The target is a thiosulfate sulfurtransferase from Bacteroidota, or possibly one domain of it. Its site combines helical and loop surfaces, and the binder is a nanobody of 121 residues.

Target sequence: MQKLKKEEFQKILDTKQDVEIIDVREEYEYEELNIGGKNIPLNEVMKNLDKINTNKPIIFCCNSGRKAAAIAHTLAKKTGLKNVFTVEVGVSAFMS

Starting nanobody: QVQLQESGGGLVQAGGSLRLSCAASGRTSEIQIMGWFRQAPGTEREFVAAILTSDGRTYYADSVKGRFTISIDKAKNTVYLQMNSLKPEDTAVYYCAADDVSLVYGEYDYWGQGTQVTVSS

The site lies within target residues 42–54 and 70–82. Numbering runs sequentially along each chain rather than by an antibody scheme, and every change is made in the binder. All structures and effects on binding here are computed, not measured.

## Valine at 52

Leu52, in CDR2, rests against the target's Leu49. Is changing leucine 52 to valine likely to harm binding?

Yes, the predicted harm is large, and no reliable complex emerges. Valine is shorter and may fail to reach the target's leucine. The starting nanobody remains the working design.

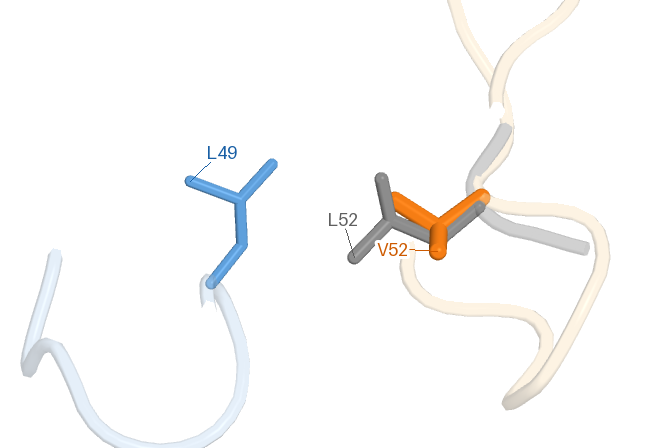
Leucine 52 to valine beside target Leu49, with the old side chain gray, the new one orange and target residues blue. Here and below, any dashes link polar atoms that lie close in one sampled model; some don't hold up in repeat predictions, and the text doesn't count them.

## Tyrosine at 52

At the same contact with target Leu49, would changing leucine 52 to tyrosine be a predicted gain or loss?

A loss, though a smaller one. Tyr52 still meets target Leu49 and hydrogen-bonds to the backbone of Met46. The spot seems to suit leucine's size and shape better than a short branch or a large ring, so leucine stays.

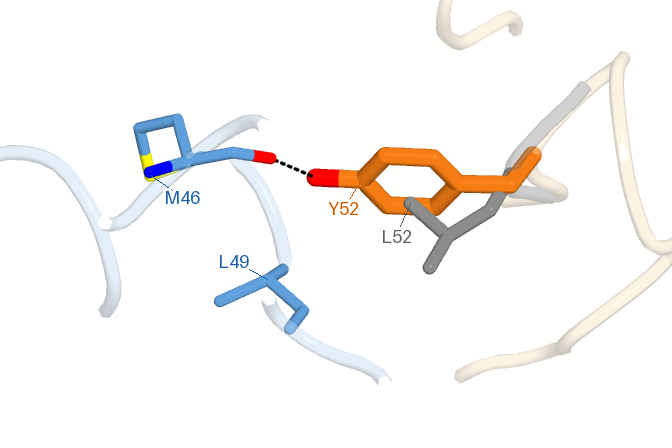
Leucine 52 to tyrosine, with target Met46 and Leu49.

## Positions 33 and 53

Ile33, in CDR1, grazes target Lys78 and Thr79, while Thr53, in CDR2, has no consistent partner. Would changing isoleucine 33 to valine and threonine 53 to tryptophan alter predicted binding?

Yes, it becomes far weaker, with no dependable docking, and the mutant is dropped. Such sparse contacts do not explain the loss, and neither change can be singled out.

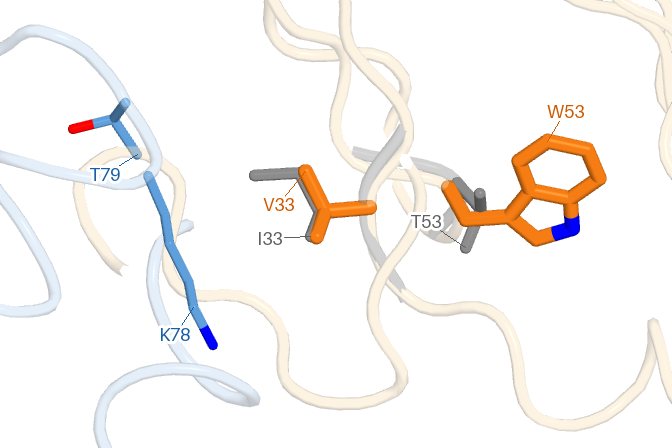
Isoleucine 33 to valine and threonine 53 to tryptophan, laid onto the earlier pose near target Lys78 and Thr79.

## Positions 105 and 108

In CDR3, Tyr105 lies against target Ala70, and Tyr108 lies along target Lys78 and hydrogen-bonds to its backbone. Does changing tyrosine 105 to methionine and tyrosine 108 to glutamate improve predicted binding?

No, it is a large regression, and the binder's placement becomes uncertain. Glutamate could attract a lysine but lacks a ring to cover it, although either change may be responsible. Both are discarded.

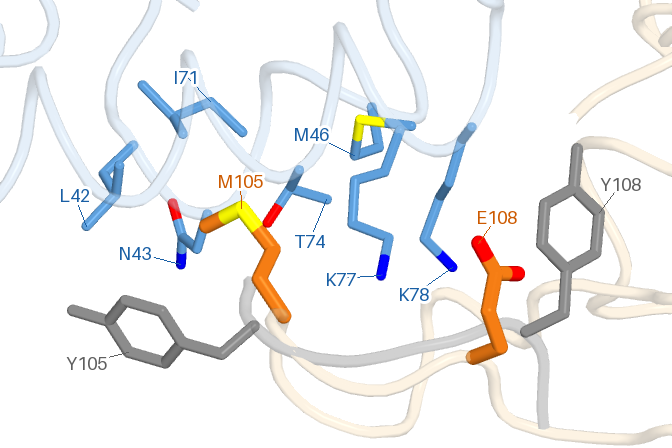
Tyrosine 105 to methionine and tyrosine 108 to glutamate, with target residues including Leu42, Thr74 and Lys78.

## Positions 99 and 106

Also in CDR3, Asp99 forms a salt bridge with target Lys78, and Gly106 brushes target Thr74 and Lys78. With aspartate 99 to glycine and glycine 106 to valine, does predicted binding go up, go down or stay flat?

Down, steeply, with no trustworthy structure. The mutant removes a charge partner and adds bulk where there was no side chain, and either might hurt. Neither is kept.

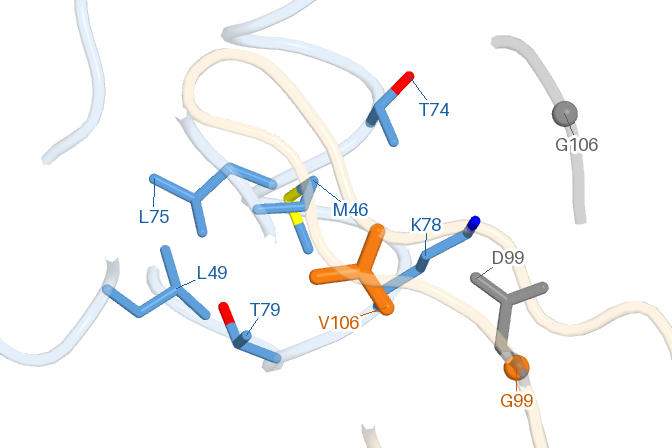
Aspartate 99 to glycine and glycine 106 to valine, laid onto the earlier pose near target Thr74, Lys78 and Thr79.

## Positions 99 and 105

Asp99 pairs with target Lys78, and Tyr105 touches target Ala70. What do aspartate 99 to glutamate and tyrosine 105 to serine do to predicted affinity?

It falls sharply, and the complex cannot be modelled with confidence. Glutamate keeps the charge but may hold it too far out, though serine could also be at fault. The working design is unchanged.

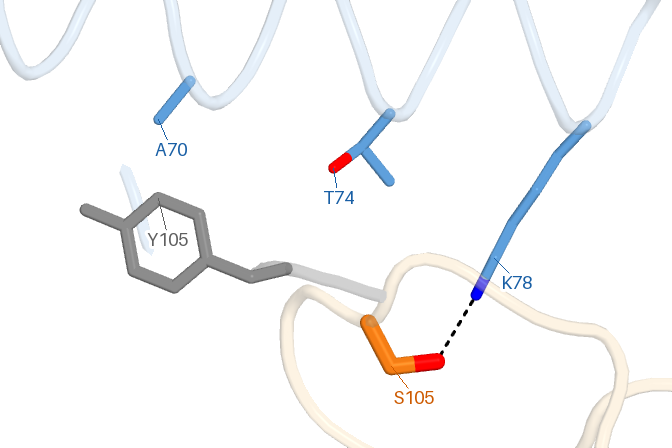
Tyrosine 105 to serine, with target Ala70, Thr74 and Lys78.

## Tyrosine at 32

Gln32, in CDR1, makes no lasting contact with the target. Is changing glutamine 32 to tyrosine likely to harm binding?

No, it is predicted to help, and this mutant becomes the working design. Tyr32 settles against target Met46, and an aromatic ring plausibly suits that flexible, nonpolar side chain.

Elsewhere, binder Ser54 and Tyr59 gain hydrogen bonds to target Asp50 and Thr54, respectively. Binder Val101 leaves target Met46, and binder Val104 loses its contacts with target Leu42 and Thr74.

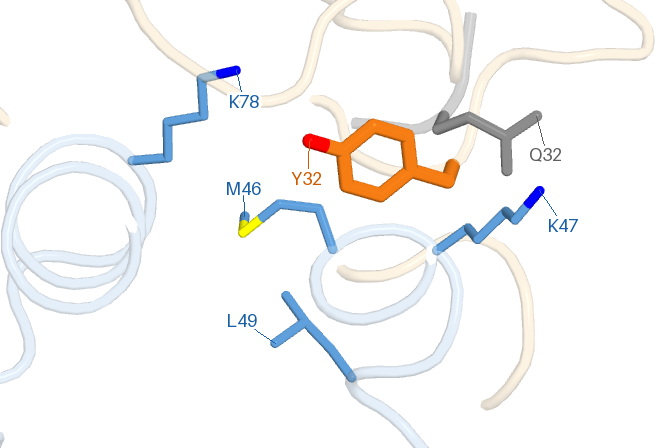
Glutamine 32 to tyrosine, with target Met46, Lys47, Leu49 and Lys78.

## Positions 59 and 105

Tyr59, in CDR2, hydrogen-bonds to target Thr54 and nestles against Thr54, Thr79 and Leu81. Tyr105 still touches target Ala70. Would tyrosine 59 to arginine with tyrosine 105 to asparagine be a predicted gain or loss?

A heavy loss, with no convincing binding mode, so the pair is dropped. Charged arginine may fit poorly on that uncharged patch, but this mutant cannot separate the changes.

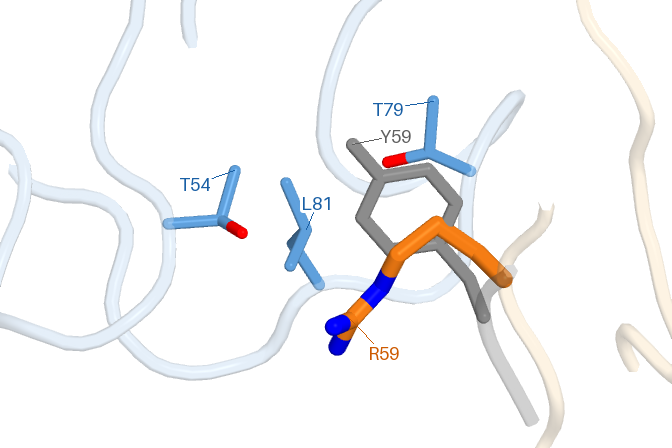
Tyrosine 59 to arginine, with target Thr54, Thr79 and Leu81.

## Tyrosine at 104

Val104, in CDR3, now sits against target Asn43. Would changing valine 104 to tyrosine make predicted binding any different?

No, essentially no different. Tyr104 contacts target Leu42 and Ala70, and its backbone hydrogen-bonds to target Thr74. There appears to be room for a ring but no net benefit, so valine stays.

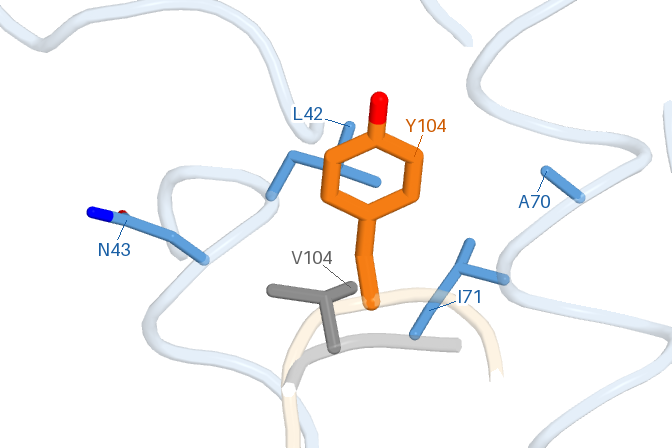
Valine 104 to tyrosine, with target Leu42, Asn43, Ala70 and Ile71.

## Positions 33 and 57

Ile33 only skims target Lys78 and Thr79. Arg57, in CDR2, lies against target Asp50 and hydrogen-bonds to Thr54 and the backbones of Asp50 and Ile52. Does changing isoleucine 33 to leucine and arginine 57 to glutamate improve predicted binding?

No, it is a severe regression without a reliable structure, and it is set aside. Glutamate cannot donate hydrogen bonds to backbone carbonyls and could repel target Asp50, though its effect is not isolated.

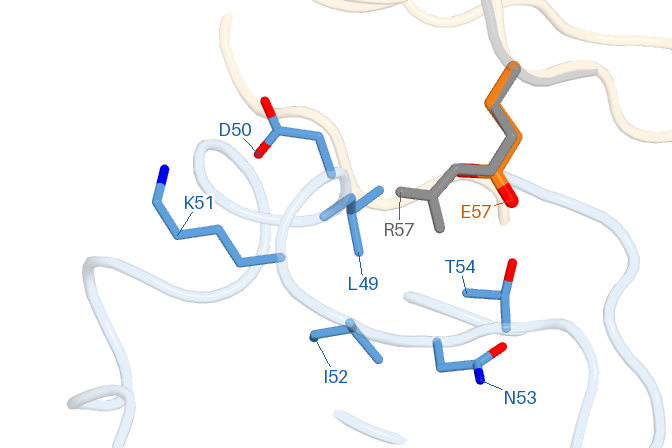
Arginine 57 to glutamate, laid onto the earlier pose near target Leu49, Asp50, Ile52 and Thr54.

## Alanine at 108

Tyr108 covers target Lys78 and hydrogen-bonds to its backbone. Does changing tyrosine 108 to alanine send predicted binding up, send it down or leave it flat?

Far down, with no clear placement on the target. Alanine has neither the ring nor the hydroxyl, which probably explains the loss and fits the earlier result with glutamate here. Tyrosine is retained.

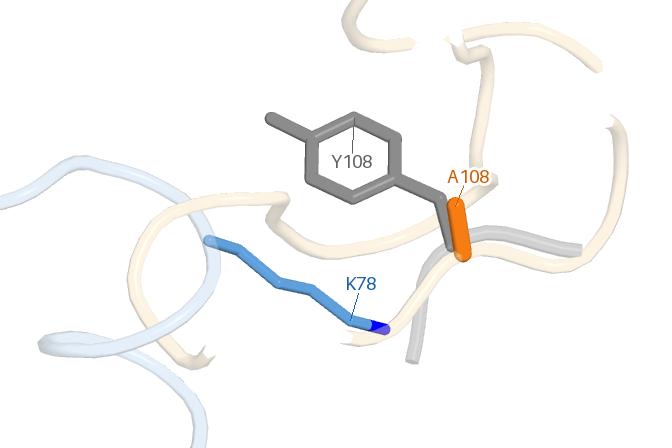
Tyrosine 108 to alanine, laid onto the earlier pose beside target Lys78.

## Positions 32 and 52

Tyr32 rests on target Met46, and Leu52 on target Leu49. How do tyrosine 32 to glutamine and leucine 52 to isoleucine affect predicted affinity?

It decreases, and neither change is kept. Gln32 finds no stable partner, and Ile52 scarcely reaches target Leu49. Binder Ser54, Arg57 and Tyr59 also lose hydrogen bonds. Undoing the helpful tyrosine could account for the decline, so isoleucine's share is unclear.

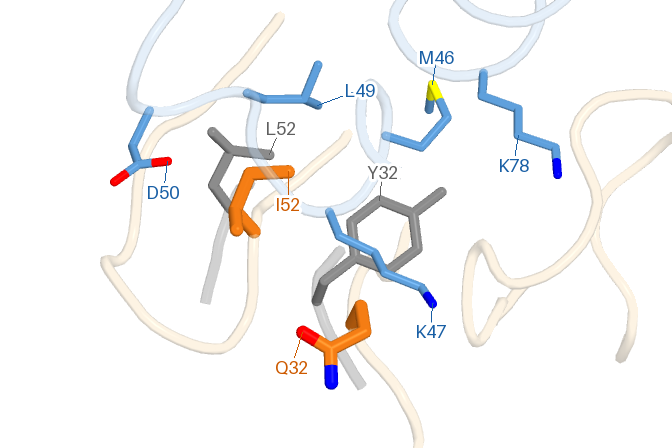
Tyrosine 32 to glutamine and leucine 52 to isoleucine, with target residues including Met46, Leu49 and Asp50.

## Threonine at 105

Tyr105 leans on target Ala70. Is changing tyrosine 105 to threonine likely to harm binding?

No, it is predicted to be about neutral. The backbone of Thr105 hydrogen-bonds to target Lys78, while binder Ser54 and Tyr59 lose their bonds to target Asp50 and Thr54. The ring seems dispensable, but the working design stays as it is.

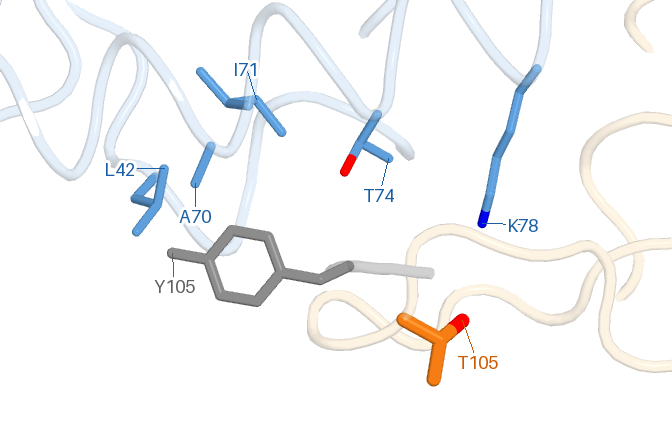
Tyrosine 105 to threonine, with target Leu42, Ala70, Ile71, Thr74 and Lys78.

## Positions 33 and 105

Ile33 lightly touches target Lys78 and Thr79, and Tyr105 meets target Ala70. Would isoleucine 33 to leucine with tyrosine 105 to asparagine be a predicted gain or loss?

A gain, and both changes enter the working design. Leu33 grazes target Met46 and Lys78, and the backbone of Asn105 hydrogen-bonds to target Thr74. Binder Asp100 and Leu103 gain backbone bonds to target Lys47 and Lys78, respectively, and binder Leu52 reaches target Asp50. Binder Glu107 loses its salt bridge to target Lys77.

CDR3 may be seated better, though neither change can take sole credit. Each appeared earlier in a much weaker mutant, which shifts suspicion toward their partners there, Arg59 and Glu57.

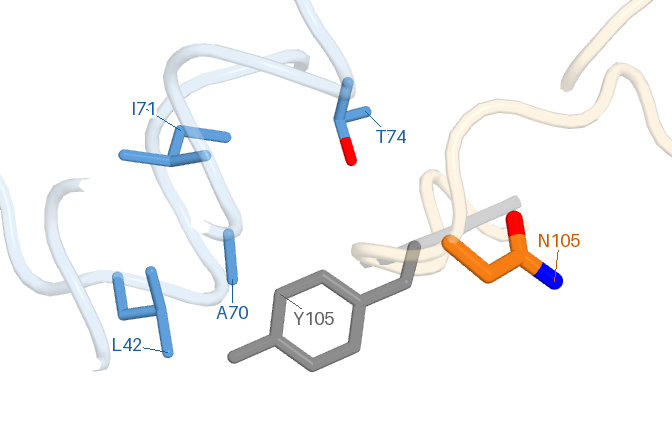
Tyrosine 105 to asparagine, with target Leu42, Ala70, Ile71 and Thr74.

## Glutamine at 106

The backbone of Gly106 now hydrogen-bonds to target Thr74. Would changing glycine 106 to glutamine alter predicted binding?

Yes, it weakens, so glycine stays. Gln106 only brushes target His73, Thr74, Lys77 and Lys78. Binder Tyr32, Asp100 and Ser102 lose contact with target Lys47, despite new contacts from binder Asp99, Val101 and Asn105. Glycine probably lets the loop lie close to the helix, consistent with the earlier mutant carrying valine here.

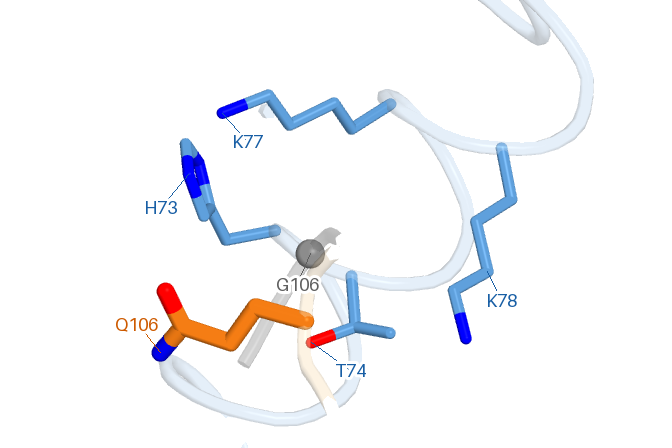
Glycine 106 to glutamine, with target His73, Thr74, Lys77 and Lys78.

## Serine at 99

Asp99 still forms its salt bridge with target Lys78. Does changing aspartate 99 to serine improve predicted binding?

No, it is a large regression and is not kept. Ser99 hydrogen-bonds to target Lys78, which binder Tyr32 and Leu33 also engage, while binder Tyr32, Asp100 and Ser102 let go of target Lys47. A neutral hydroxyl seems a poor substitute for the charge. Taken with the glycine and glutamate mutants, this suggests a preference for a short acidic side chain.

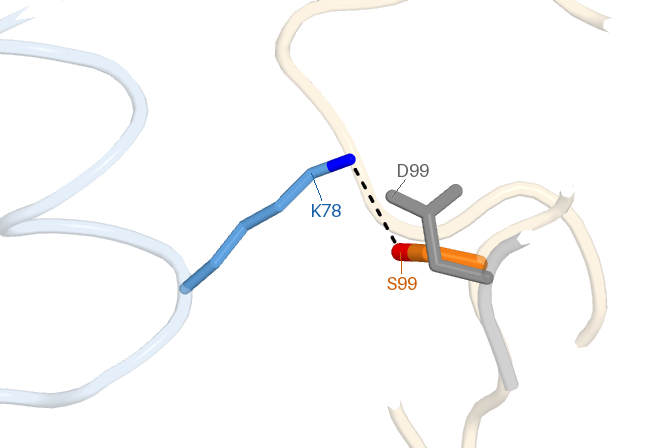
Aspartate 99 to serine, with target Lys78.

## Tyrosine at 101

Val101, in CDR3, makes only glancing contact with target Lys47. With valine 101 to tyrosine, is predicted binding up, down or flat?

Down, so valine stays. Tyr101 spreads over target Asn43, Glu44, Met46 and Lys47, hydrogen-bonding to the backbones of Asn43 and Glu44. Binder Glu107 regains target Lys77, but binder Tyr32 and Asp100 lose target Lys47, and binder Asp62 loses a salt bridge to target Lys82. The ring may make its contacts at the expense of more useful ones.

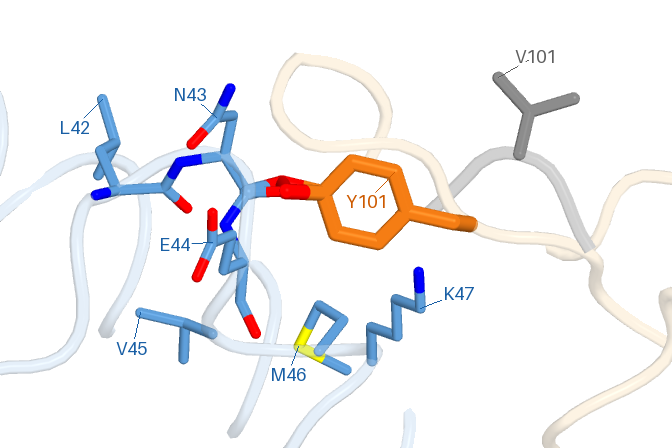
Valine 101 to tyrosine, with target residues Leu42 through Lys47.

## What the target wants

The best design carries glutamine 32 to tyrosine, isoleucine 33 to leucine and tyrosine 105 to asparagine. It is predicted to bind far better than the start, with a confidently modelled interface.

Final nanobody: QVQLQESGGGLVQAGGSLRLSCAASGRTSEIYLMGWFRQAPGTEREFVAAILTSDGRTYYADSVKGRFTISIDKAKNTVYLQMNSLKPEDTAVYYCAADDVSLVNGEYDYWGQGTQVTVSS

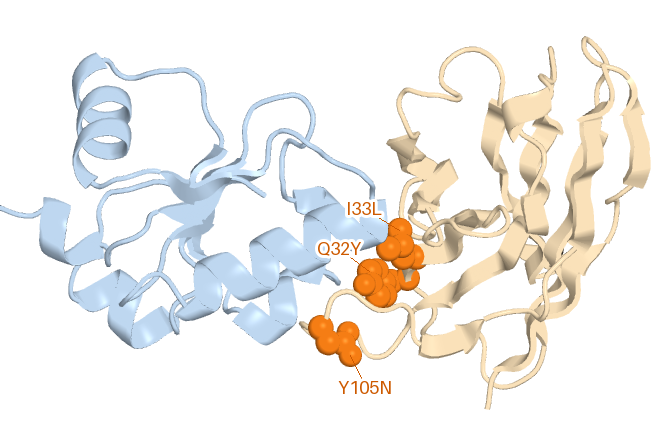
The whole final complex, with the target pale blue, the binder pale orange and side chains that differ from the start as orange spheres.

The predictions favor surrounding target Lys78 with a short acid at binder position 99 and a tyrosine at 108. They favor an aromatic ring at binder 32 against target Met46 and Lys47, and leucine at 52 against target Leu49. With less direct evidence, they support binder Arg57 donating hydrogen bonds around target Asp50, and binder Tyr59 covering target Thr54, Thr79 and Leu81. Framework Phe47 and Asp62 also meet the target, but are untested.

CDR3 grips target Lys47, Thr74 and Lys78 largely through its backbone, and the predictions favor glycine at 106 and a compact residue at 101. Position 104 accepts valine or tyrosine. Position 105 tolerates a small polar residue, with asparagine favored alongside Leu33.

The changes to avoid, on these predictions, are removing the charge at 99, stripping the ring from 108, shortening or enlarging Leu52, and adding bulk at 101 or 106, even when the larger side chain touches more of the target.